Target, the proteobacterial PhnA N-terminal domain-containing protein: MSLADQLAARAGSVCELCGAADGLAAFDVGPEPDGTVDTAVLLCPTCAAQAAGGKADPAHWRGLSSTMWSEHAPVQVMAWRMLDRLKGEDWARDLLDMLYMEEDRLAWAKAGVQVEGVVHRDSNGAVLSAGDTVTLIKDLPVKGAGFTAKRGTAVRGISLVADNPGQIEGRVEGQRIVILTEFVRKR

Starting nanobody (VHH): EVQLVESGGGLVQPGGSLRLSCAASGFTFSILMMGWFRQAPGQEREFVALIKWRRPITDYSDSARGRFTISRDNAKNTVYLQMNSLKPEDTGVYFCAALVIDPSRGKKQRTYWGQGTQVTVSS

Predicted structure:
């Protein structure tokens, strides 16, 4: 059962941040996701794009008043992060001030603060977003793991390495590895 | 575990008022906040109001602000929603929610939901 299938069962086959039903994909909740439902959320394309560092549209996120009540840690962490990014809005700042998070969840939420202005591009110059699927355009030896990620391998649900526009992260054969953006093509 | 029991729903004319109550009971928990949500048929559950438990700081959805008042009685572990100037658009099932601390597990936060109480505003 894929990560996306497990997340869909948890979420009832809707986006865990806004409730949309279409285009759902697993989205890793950084900085150190472990490939399980405990560090991922199910997102629609709109939520994934904005969560990944695109401009957050305040009107889209008004449902965070409901989302922040989730008992699932990665969902609550993402709700916090989106409220923090939107705290220029009075309603978001009010919700952020009222949101209770246990210490470990709050530390996780703060560790993943997005660095705006950094643009990741694939080997053809296409803009990469967190949650995208990319294809490797060459074999990549993975040091310490004893395997080579083969050309043509699809890497789903990528995350962007903050502060380094040349690096993304993705899971290959169960291992989370750093991949140079020059070696991928956006699918 | 915490049980939430809502009451006070019913049928009311437009412009009327209702007061909802939600009582929390169960083993030892520390309530952090409580709130109200509503759901019309075929719609997603939407936020209405919340109140922090220790300091009764409140927040409301745009549709509730100015018409609804959330309050609480700490001694009874009960939250209230006073709904005034009711409109047909307020029709739906109203759910109580509680965010609590459960010290008995590695996960300290738990969210509980009530079964809901029907509010119908007939036009």
């Amino acid at each position: 059962m894929s990560l996306a299938d497990q997340l869909a069962a948890r979420a009832g086959s809707v986006c865990e941040l806004c409730g949309a039903a279409d285009g759902l994909a697993a989205f890793d909740v950084g900085p150190e996701p472990d490939g399980t439902v405990d560090t991922a959320v199910l997102l629609c394309p709109t939520c994934a794009a904005q969560a990944a560092g695109g401009k957050a549209d305040p009107a889209h996120w008004r449902g965070l008043s409901s989302t922040m009540w989730s008992e699932h840690a990665p969902v609550q962490v993402m709700a916090w992060r989106m409220l923090d990014r939107l705290k220029g809005e009075d309603w978001a700042r009010d919700l952020l001030d009222m949101l209770y998070m246990e210490e470990d969840r709050l530390a996780w939420a703060k560790a993943g603060v997005q660095v705006e202005g950094v643009v990741h591009r694939d080997s053809n110059g296409a803009v990469l977003s967190a949650g995208d699927t990319v294809t490797l355009i060459k074999d990549l030896p993975v040091k310490g793991a004893g395997f080579t990620a083969k050309r043509g391998t699809a890497v789903r649900g990528i995350s962007l390495v903050a502060d380094n526009p040349g690096q993304i992260e993705g899971r290959v054969e169960g291992q989370r590895i750093v991949i140079l953006t020059e070696f991928v093509r956006k699918r | 575990e915490v049980q939430l029991v809502e009451s006070g729903g019913g049928l009311v004319q437009p412009g009327g008022s209702l007061r909802l109550s939600c009582a929390a009971s169960g083993f030892t928990f520390s309530i952090l906040m409580m709130g109200w949500f509503r759901q019309a048929p075929g719609q997603e559950r939407e936020f209405v109001a919340l109140i922090k438990w220790r300091r009764p700081i409140t927040d409301y959805s745009d549709s509730a602000r100015g018409r609804f008042t959330i309050s609480r009685d700490n001694a009874k572990n009960t939250v209230y929603l006073q709904m005034n100037s009711l409109k047909p658009e307020d029709t739906g099932v109203y759910f109580c929610a509680a965010l609590v601390i459960d010290p008995s597990r590695g996960k300290k936060q738990r969210t509980y939901w009530g079964q809901g109480t029907q509010v119908t505003v007939s036009s």

The site was largely helical, with target Trp69, Met98 and Tyr100 offering nonpolar surface among acidic residues such as Glu71, Asp94 and Asp97. The starting nanobody met it with all three CDR loops and some framework residues. Numbering is sequential along each chain, not an antibody scheme. All structures and binding outcomes were computed, and nothing was measured.

## Candidate 1: position 106

Gly106→Leu, in CDR3, was annotated as lowering predicted affinity. The glycine had no consistent target contact, and the variant could not be placed reliably, so contacts did not explain the loss. The loop may have needed glycine's flexibility.

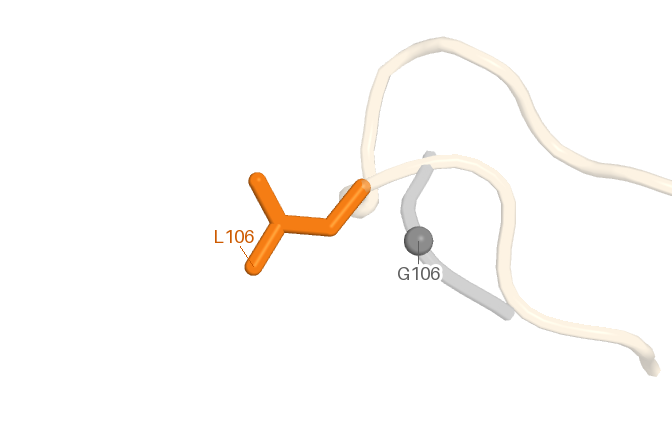
Gly106→Leu, with the old residue gray and the new orange; target residues, blue in close-ups, are too distant to appear. Only one of the repeated predictions is pictured each time, with dashes for its possible hydrogen bonds; the text goes by what most predictions agree on, which may be fewer bonds.

## Candidate 2: position 109

The expectation for Gln109→Trp, in CDR3, was weaker binding. The glutamine had hydrogen-bonded to target Gln76 and the Glu102 backbone while resting against Tyr100. The variant had no dependable pose, perhaps because a bulky indole could not replace the amide's bonds.

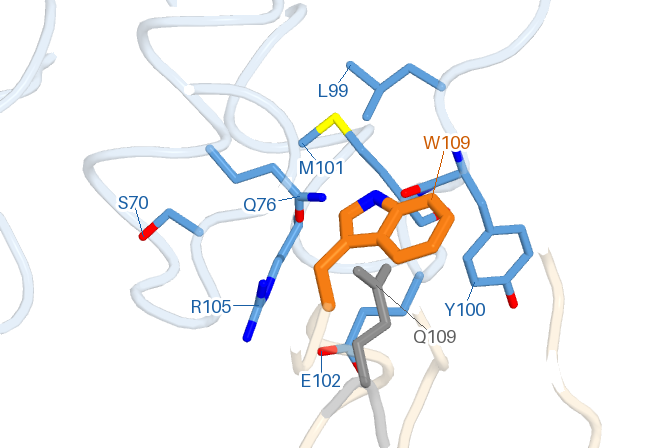
Gln109→Trp overlaid on the earlier pose, with target Gln76, Tyr100 and Glu102.

## Candidate 3: positions 33, 52 and 99

The computed binding call for Met33→Ile, Lys52→Met and Leu99→Ile, one edit per CDR, was a loss. Binder Met33 and Leu99 had lain against target Trp69, and Lys52 had hydrogen-bonded to the backbone of target Asp97. No convincing complex emerged. Altered packing or the missing amine could have been responsible, but the edits were not separated.

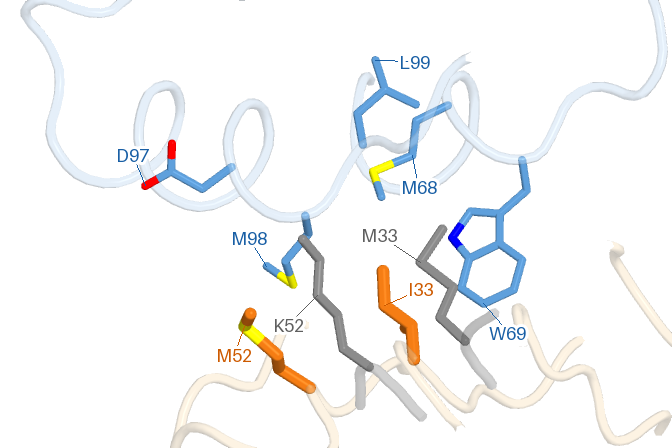
Met33→Ile and Lys52→Met, with target Trp69, Asp97 and Met98.

## Candidate 4: positions 34, 108 and 109

Met34→Val in CDR1, with Lys108→Asn and Gln109→His in CDR3, was predicted to lower affinity. Met34 and Lys108 had only grazed target Trp69 and Glu102, respectively. Disturbing the glutamine's hydrogen bonds was a plausible cause, though the variant's placement was too uncertain to tell.

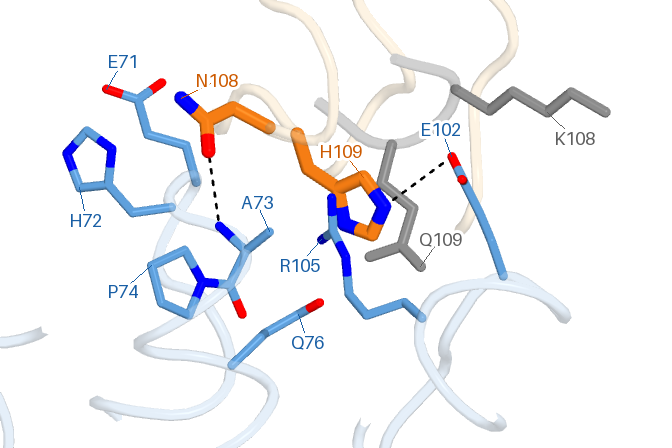
Gln109→His and Lys108→Asn, with target Glu71, Gln76 and Glu102.

## Candidate 5: position 109

Gln109→Met was expected to weaken binding. Methionine is close to glutamine in size but lacks the amide that engaged target Gln76 and Glu102. Like tryptophan, it gave no reliable pose, suggesting that this position needed polar bonds as well as fit.

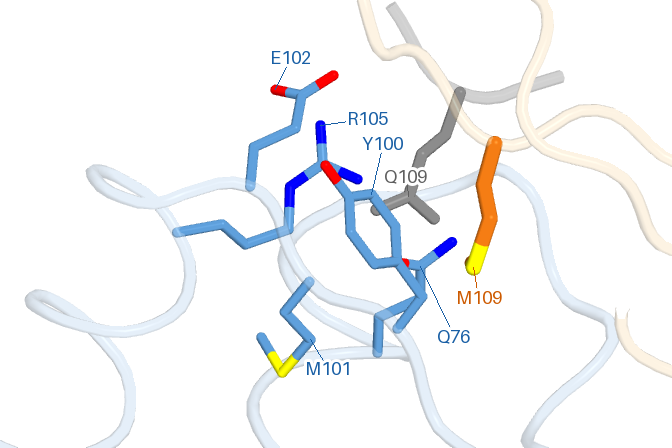
Gln109→Met, with target Gln76, Tyr100 and Glu102.

## Candidate 6: position 33

For Met33→Trp, in CDR1, the modelled result was a loss of binding. The flexible methionine had fitted against target Trp69, where a large, rigid ring may have lacked room. The new contacts could not be established.

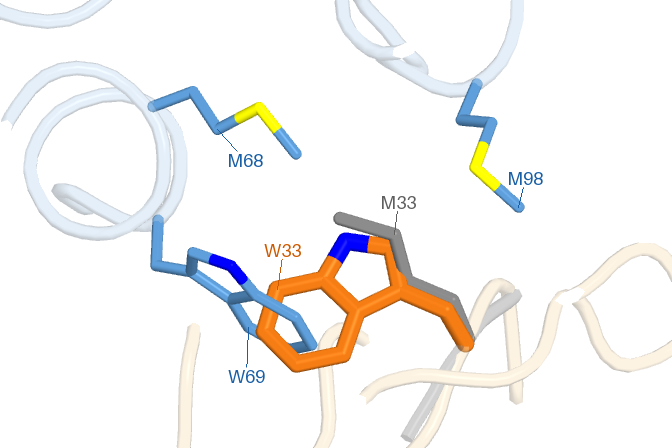
Met33→Trp overlaid on the earlier pose, with target Met68, Trp69 and Met98.

## Candidate 7: positions 34, 50 and 99

Met34→Phe, Leu50→Ile and Leu99→Asp together were classed as lowering predicted affinity. Leu50 in CDR2 had touched target Trp69 and Met98, and Leu99 in CDR3 had touched Trp69 and Tyr100. The variant found no clear pose. A carboxylate beside those rings and target Glu71 was a possible cause, although no edit was isolated. The starting design remained the running best.

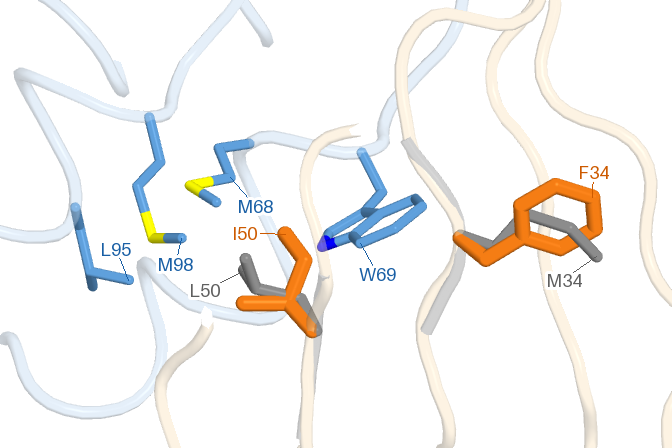
Leu50→Ile and Met34→Phe overlaid on the earlier pose, with target Trp69 and Met98.

## Candidate 8: position 32

The expectation for Leu32→Ile, in CDR1, was stronger binding, and this became the running best. Both isomers leaned on target Tyr100. Elsewhere, binder Asp59 no longer sat close to the like-charged target Asp94. Reduced repulsion may have helped, since the local contacts showed no difference.

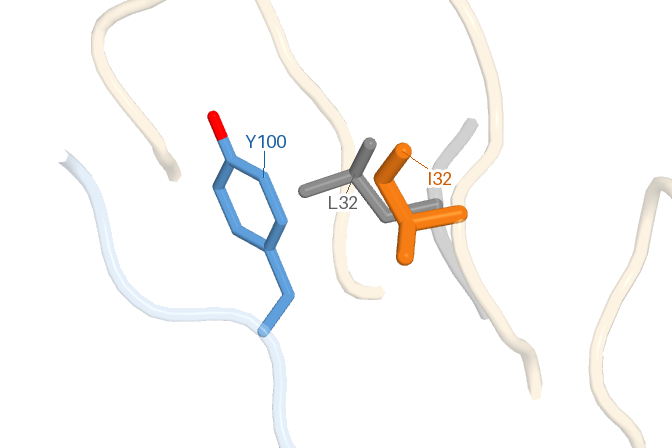
Leu32→Ile, with target Tyr100.

## Candidate 9: position 50

The computed binding call for Leu50→Phe, in CDR2, was essentially no change. Phenylalanine kept the contacts with target Trp69 and Met98 and also reached Met68. A larger hydrophobic group apparently fitted without benefit, and the edit was not kept.

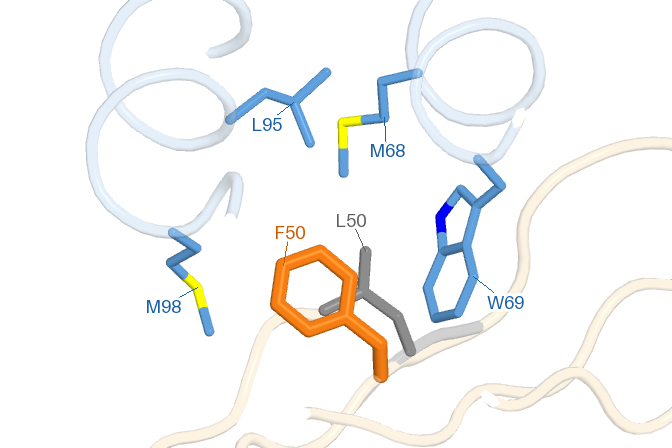
Leu50→Phe, with target Met68, Trp69 and Met98.

## Candidate 10: positions 32, 99 and 108

Ile32→Leu, restoring the starting CDR1 residue, with Leu99→Arg and Lys108→Asn in CDR3, was annotated as greatly enhancing predicted affinity. All three edits were carried forward. Binder Leu99 had rested on target Tyr100, whereas arginine lay against Trp69 and hydrogen-bonded to the backbone of Trp69 and Ser70. Position 32 still met target Tyr100, and position 108 still only brushed Glu102.

Elsewhere, binder Lys52 gained a salt bridge to target Asp97, while Leu50 and Ile57 reached target Ser65 and Asp94, respectively. Binder Phe37 lost touch with target Ser66, as did Gln109 with Glu102. Arginine, which can both cover a ring and donate hydrogen bonds to carbonyls, offered a plausible explanation, but the gain belonged to the set.

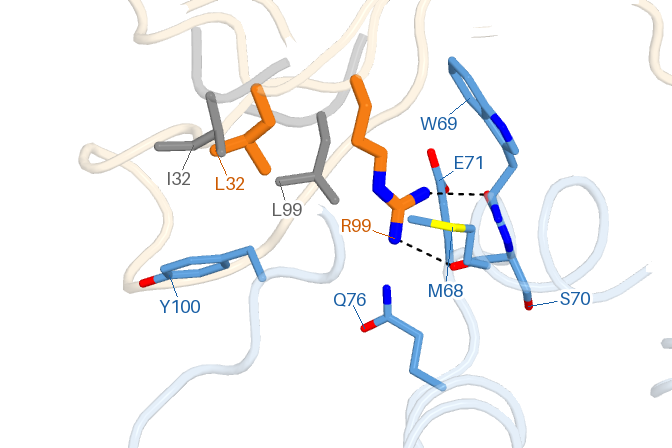
Leu99→Arg and Ile32→Leu, with target Trp69, Ser70 and Tyr100.

## Candidate 11: position 33

Met33→Arg was expected to weaken binding sharply relative to the new running best. The methionine had nestled against target Met68 and Trp69, and the variant yielded no trustworthy complex. Burying a charge in this nonpolar contact was probably costly.

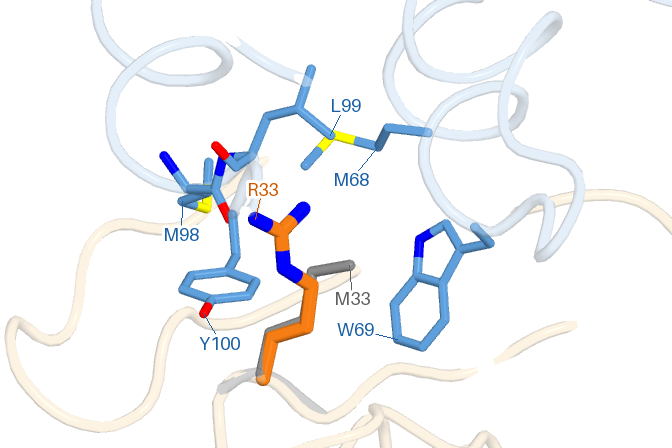
Met33→Arg overlaid on the earlier pose, with target Met68, Trp69 and Met98.

## Candidate 12: positions 50, 52 and 108

The modelled binding call for Leu50→Asp, Lys52→Ile and Asn108→Asp was a large loss. Leu50 had covered target Ser65, Trp69 and Met98, and Lys52 had paired with target Asp97. The variant could not be positioned reliably. Together, the edits removed a hydrophobic side chain and a salt-bridging amine while adding negative charge, which likely suited this acidic site poorly.

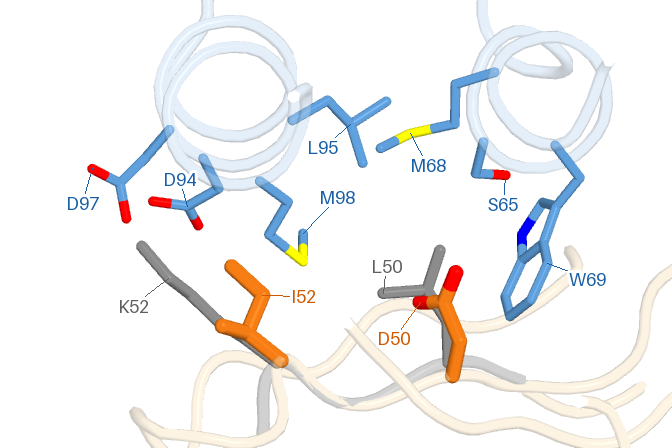
Leu50→Asp and Lys52→Ile overlaid on the earlier pose, with target Trp69, Asp97 and Met98.

## Candidate 13: position 33

Met33→Val was annotated as strongly lowering predicted affinity. Valine still touched target Trp69 but exchanged Met68 for Met98. With tryptophan and arginine also faring worse, the position seemed to need methionine's combination of reach, flexibility and nonpolar character.

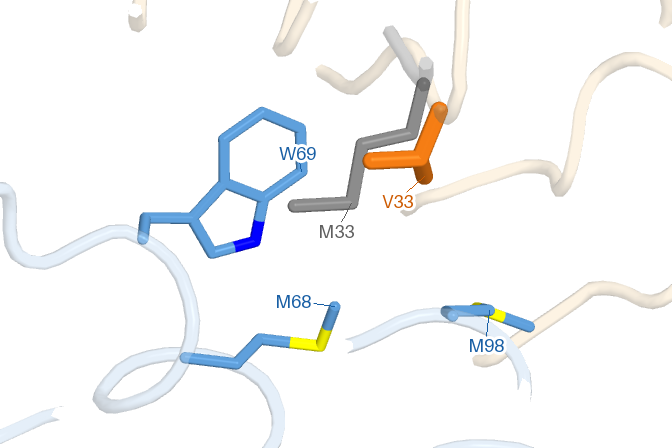
Met33→Val, with target Met68, Trp69 and Met98.

## Candidate 14: position 57

The expectation for Ile57→Arg, in CDR2, was much weaker binding. Isoleucine had sat against target Asp94 and Met98, but arginine only skimmed them, and binder Leu50 lost contact with target Ser65. No salt bridge formed to offset what looked like poorer packing.

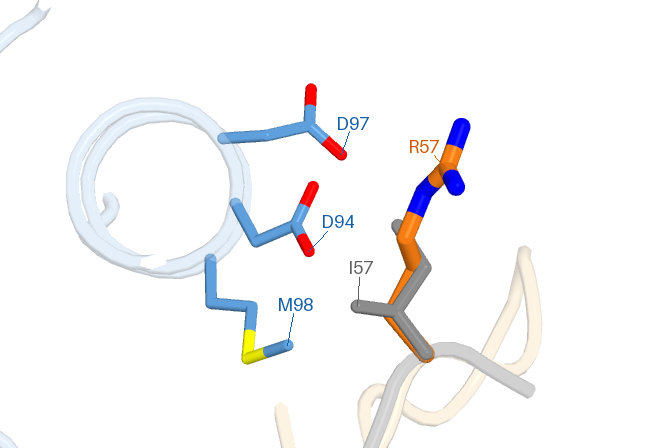
Ile57→Arg, with target Asp94, Asp97 and Met98.

## Candidate 15: position 57

For Ile57→Asp, the computed call was a large loss of binding. No credible pose emerged. Aspartate may have been repelled by target Asp94 and Asp97, but since both charges fared badly, losing the nonpolar contact with Met98 was the simpler inference.

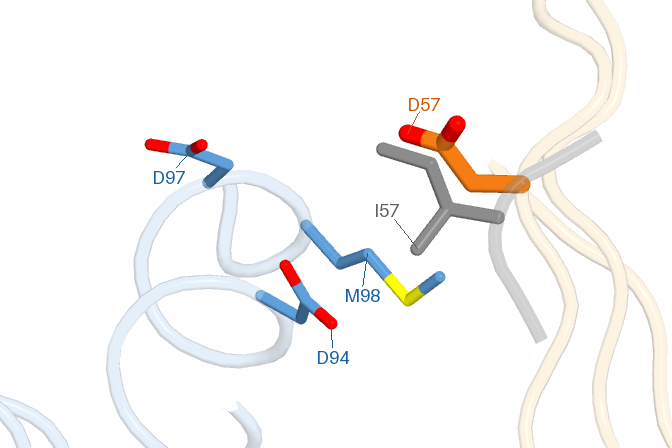
Ile57→Asp, with target Asp94, Asp97 and Met98.

## Candidate 16: position 54

Arg54→Ser, in CDR2, was predicted to enhance affinity and was kept. Neither side chain contacted the target consistently, so direct contacts did not explain the gain. An effect on loop shape was possible.

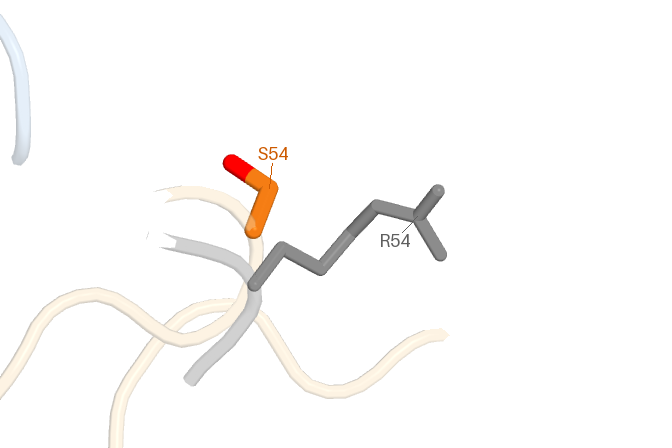
Arg54→Ser, with no target residue near enough to draw.

## Overall best and target preferences

Candidate 16 was the overall best: EVQLVESGGGLVQPGGSLRLSCAASGFTFSILMMGWFRQAPGQEREFVALIKWSRPITDYSDSARGRFTISRDNAKNTVYLQMNSLKPEDTGVYFCAARVIDPSRGKNQRTYWGQGTQVTVSS

It differed from the start by Arg54→Ser, Leu99→Arg and Lys108→Asn. Its predicted binding was far better, and its interface was modelled with confidence.

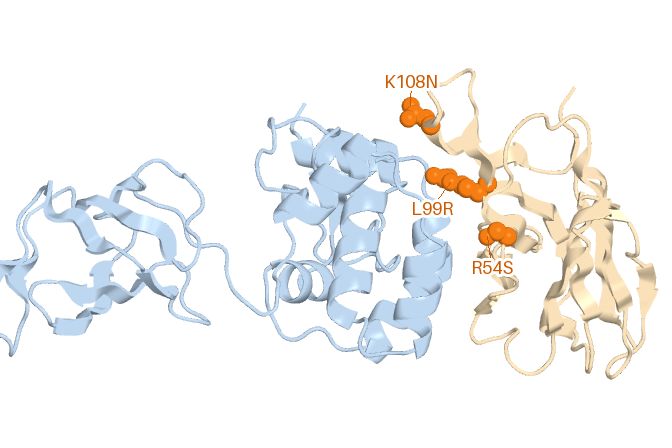
The final complex, with the target pale blue, the binder pale orange and side chains differing from the start as orange spheres.

The predictions favored a nonpolar core over target Trp69 and Met98: methionine at binder position 33, leucine or phenylalanine at 50, and isoleucine at 57, flanked by framework Phe37 and Phe47. Leucine or isoleucine at 32 covered target Tyr100.

Around that core, they favored well-placed hydrogen-bond donors: binder Arg99 for the backbone of target Trp69 and Ser70, Gln109 for target Gln76, and Lys52, joined by Arg55, for salt bridges with target Asp97. Support for Arg99 and Lys52 came only from combined edits, and Arg55 was never varied. Outside the contacts, glycine was preferred to leucine at 106, and serine to arginine at 54.

The predictions disfavored charge at 33 or 57, a shorter or bulkier residue at 33, and loss of the amide at 109. Every candidate that added an aspartate also fared worse.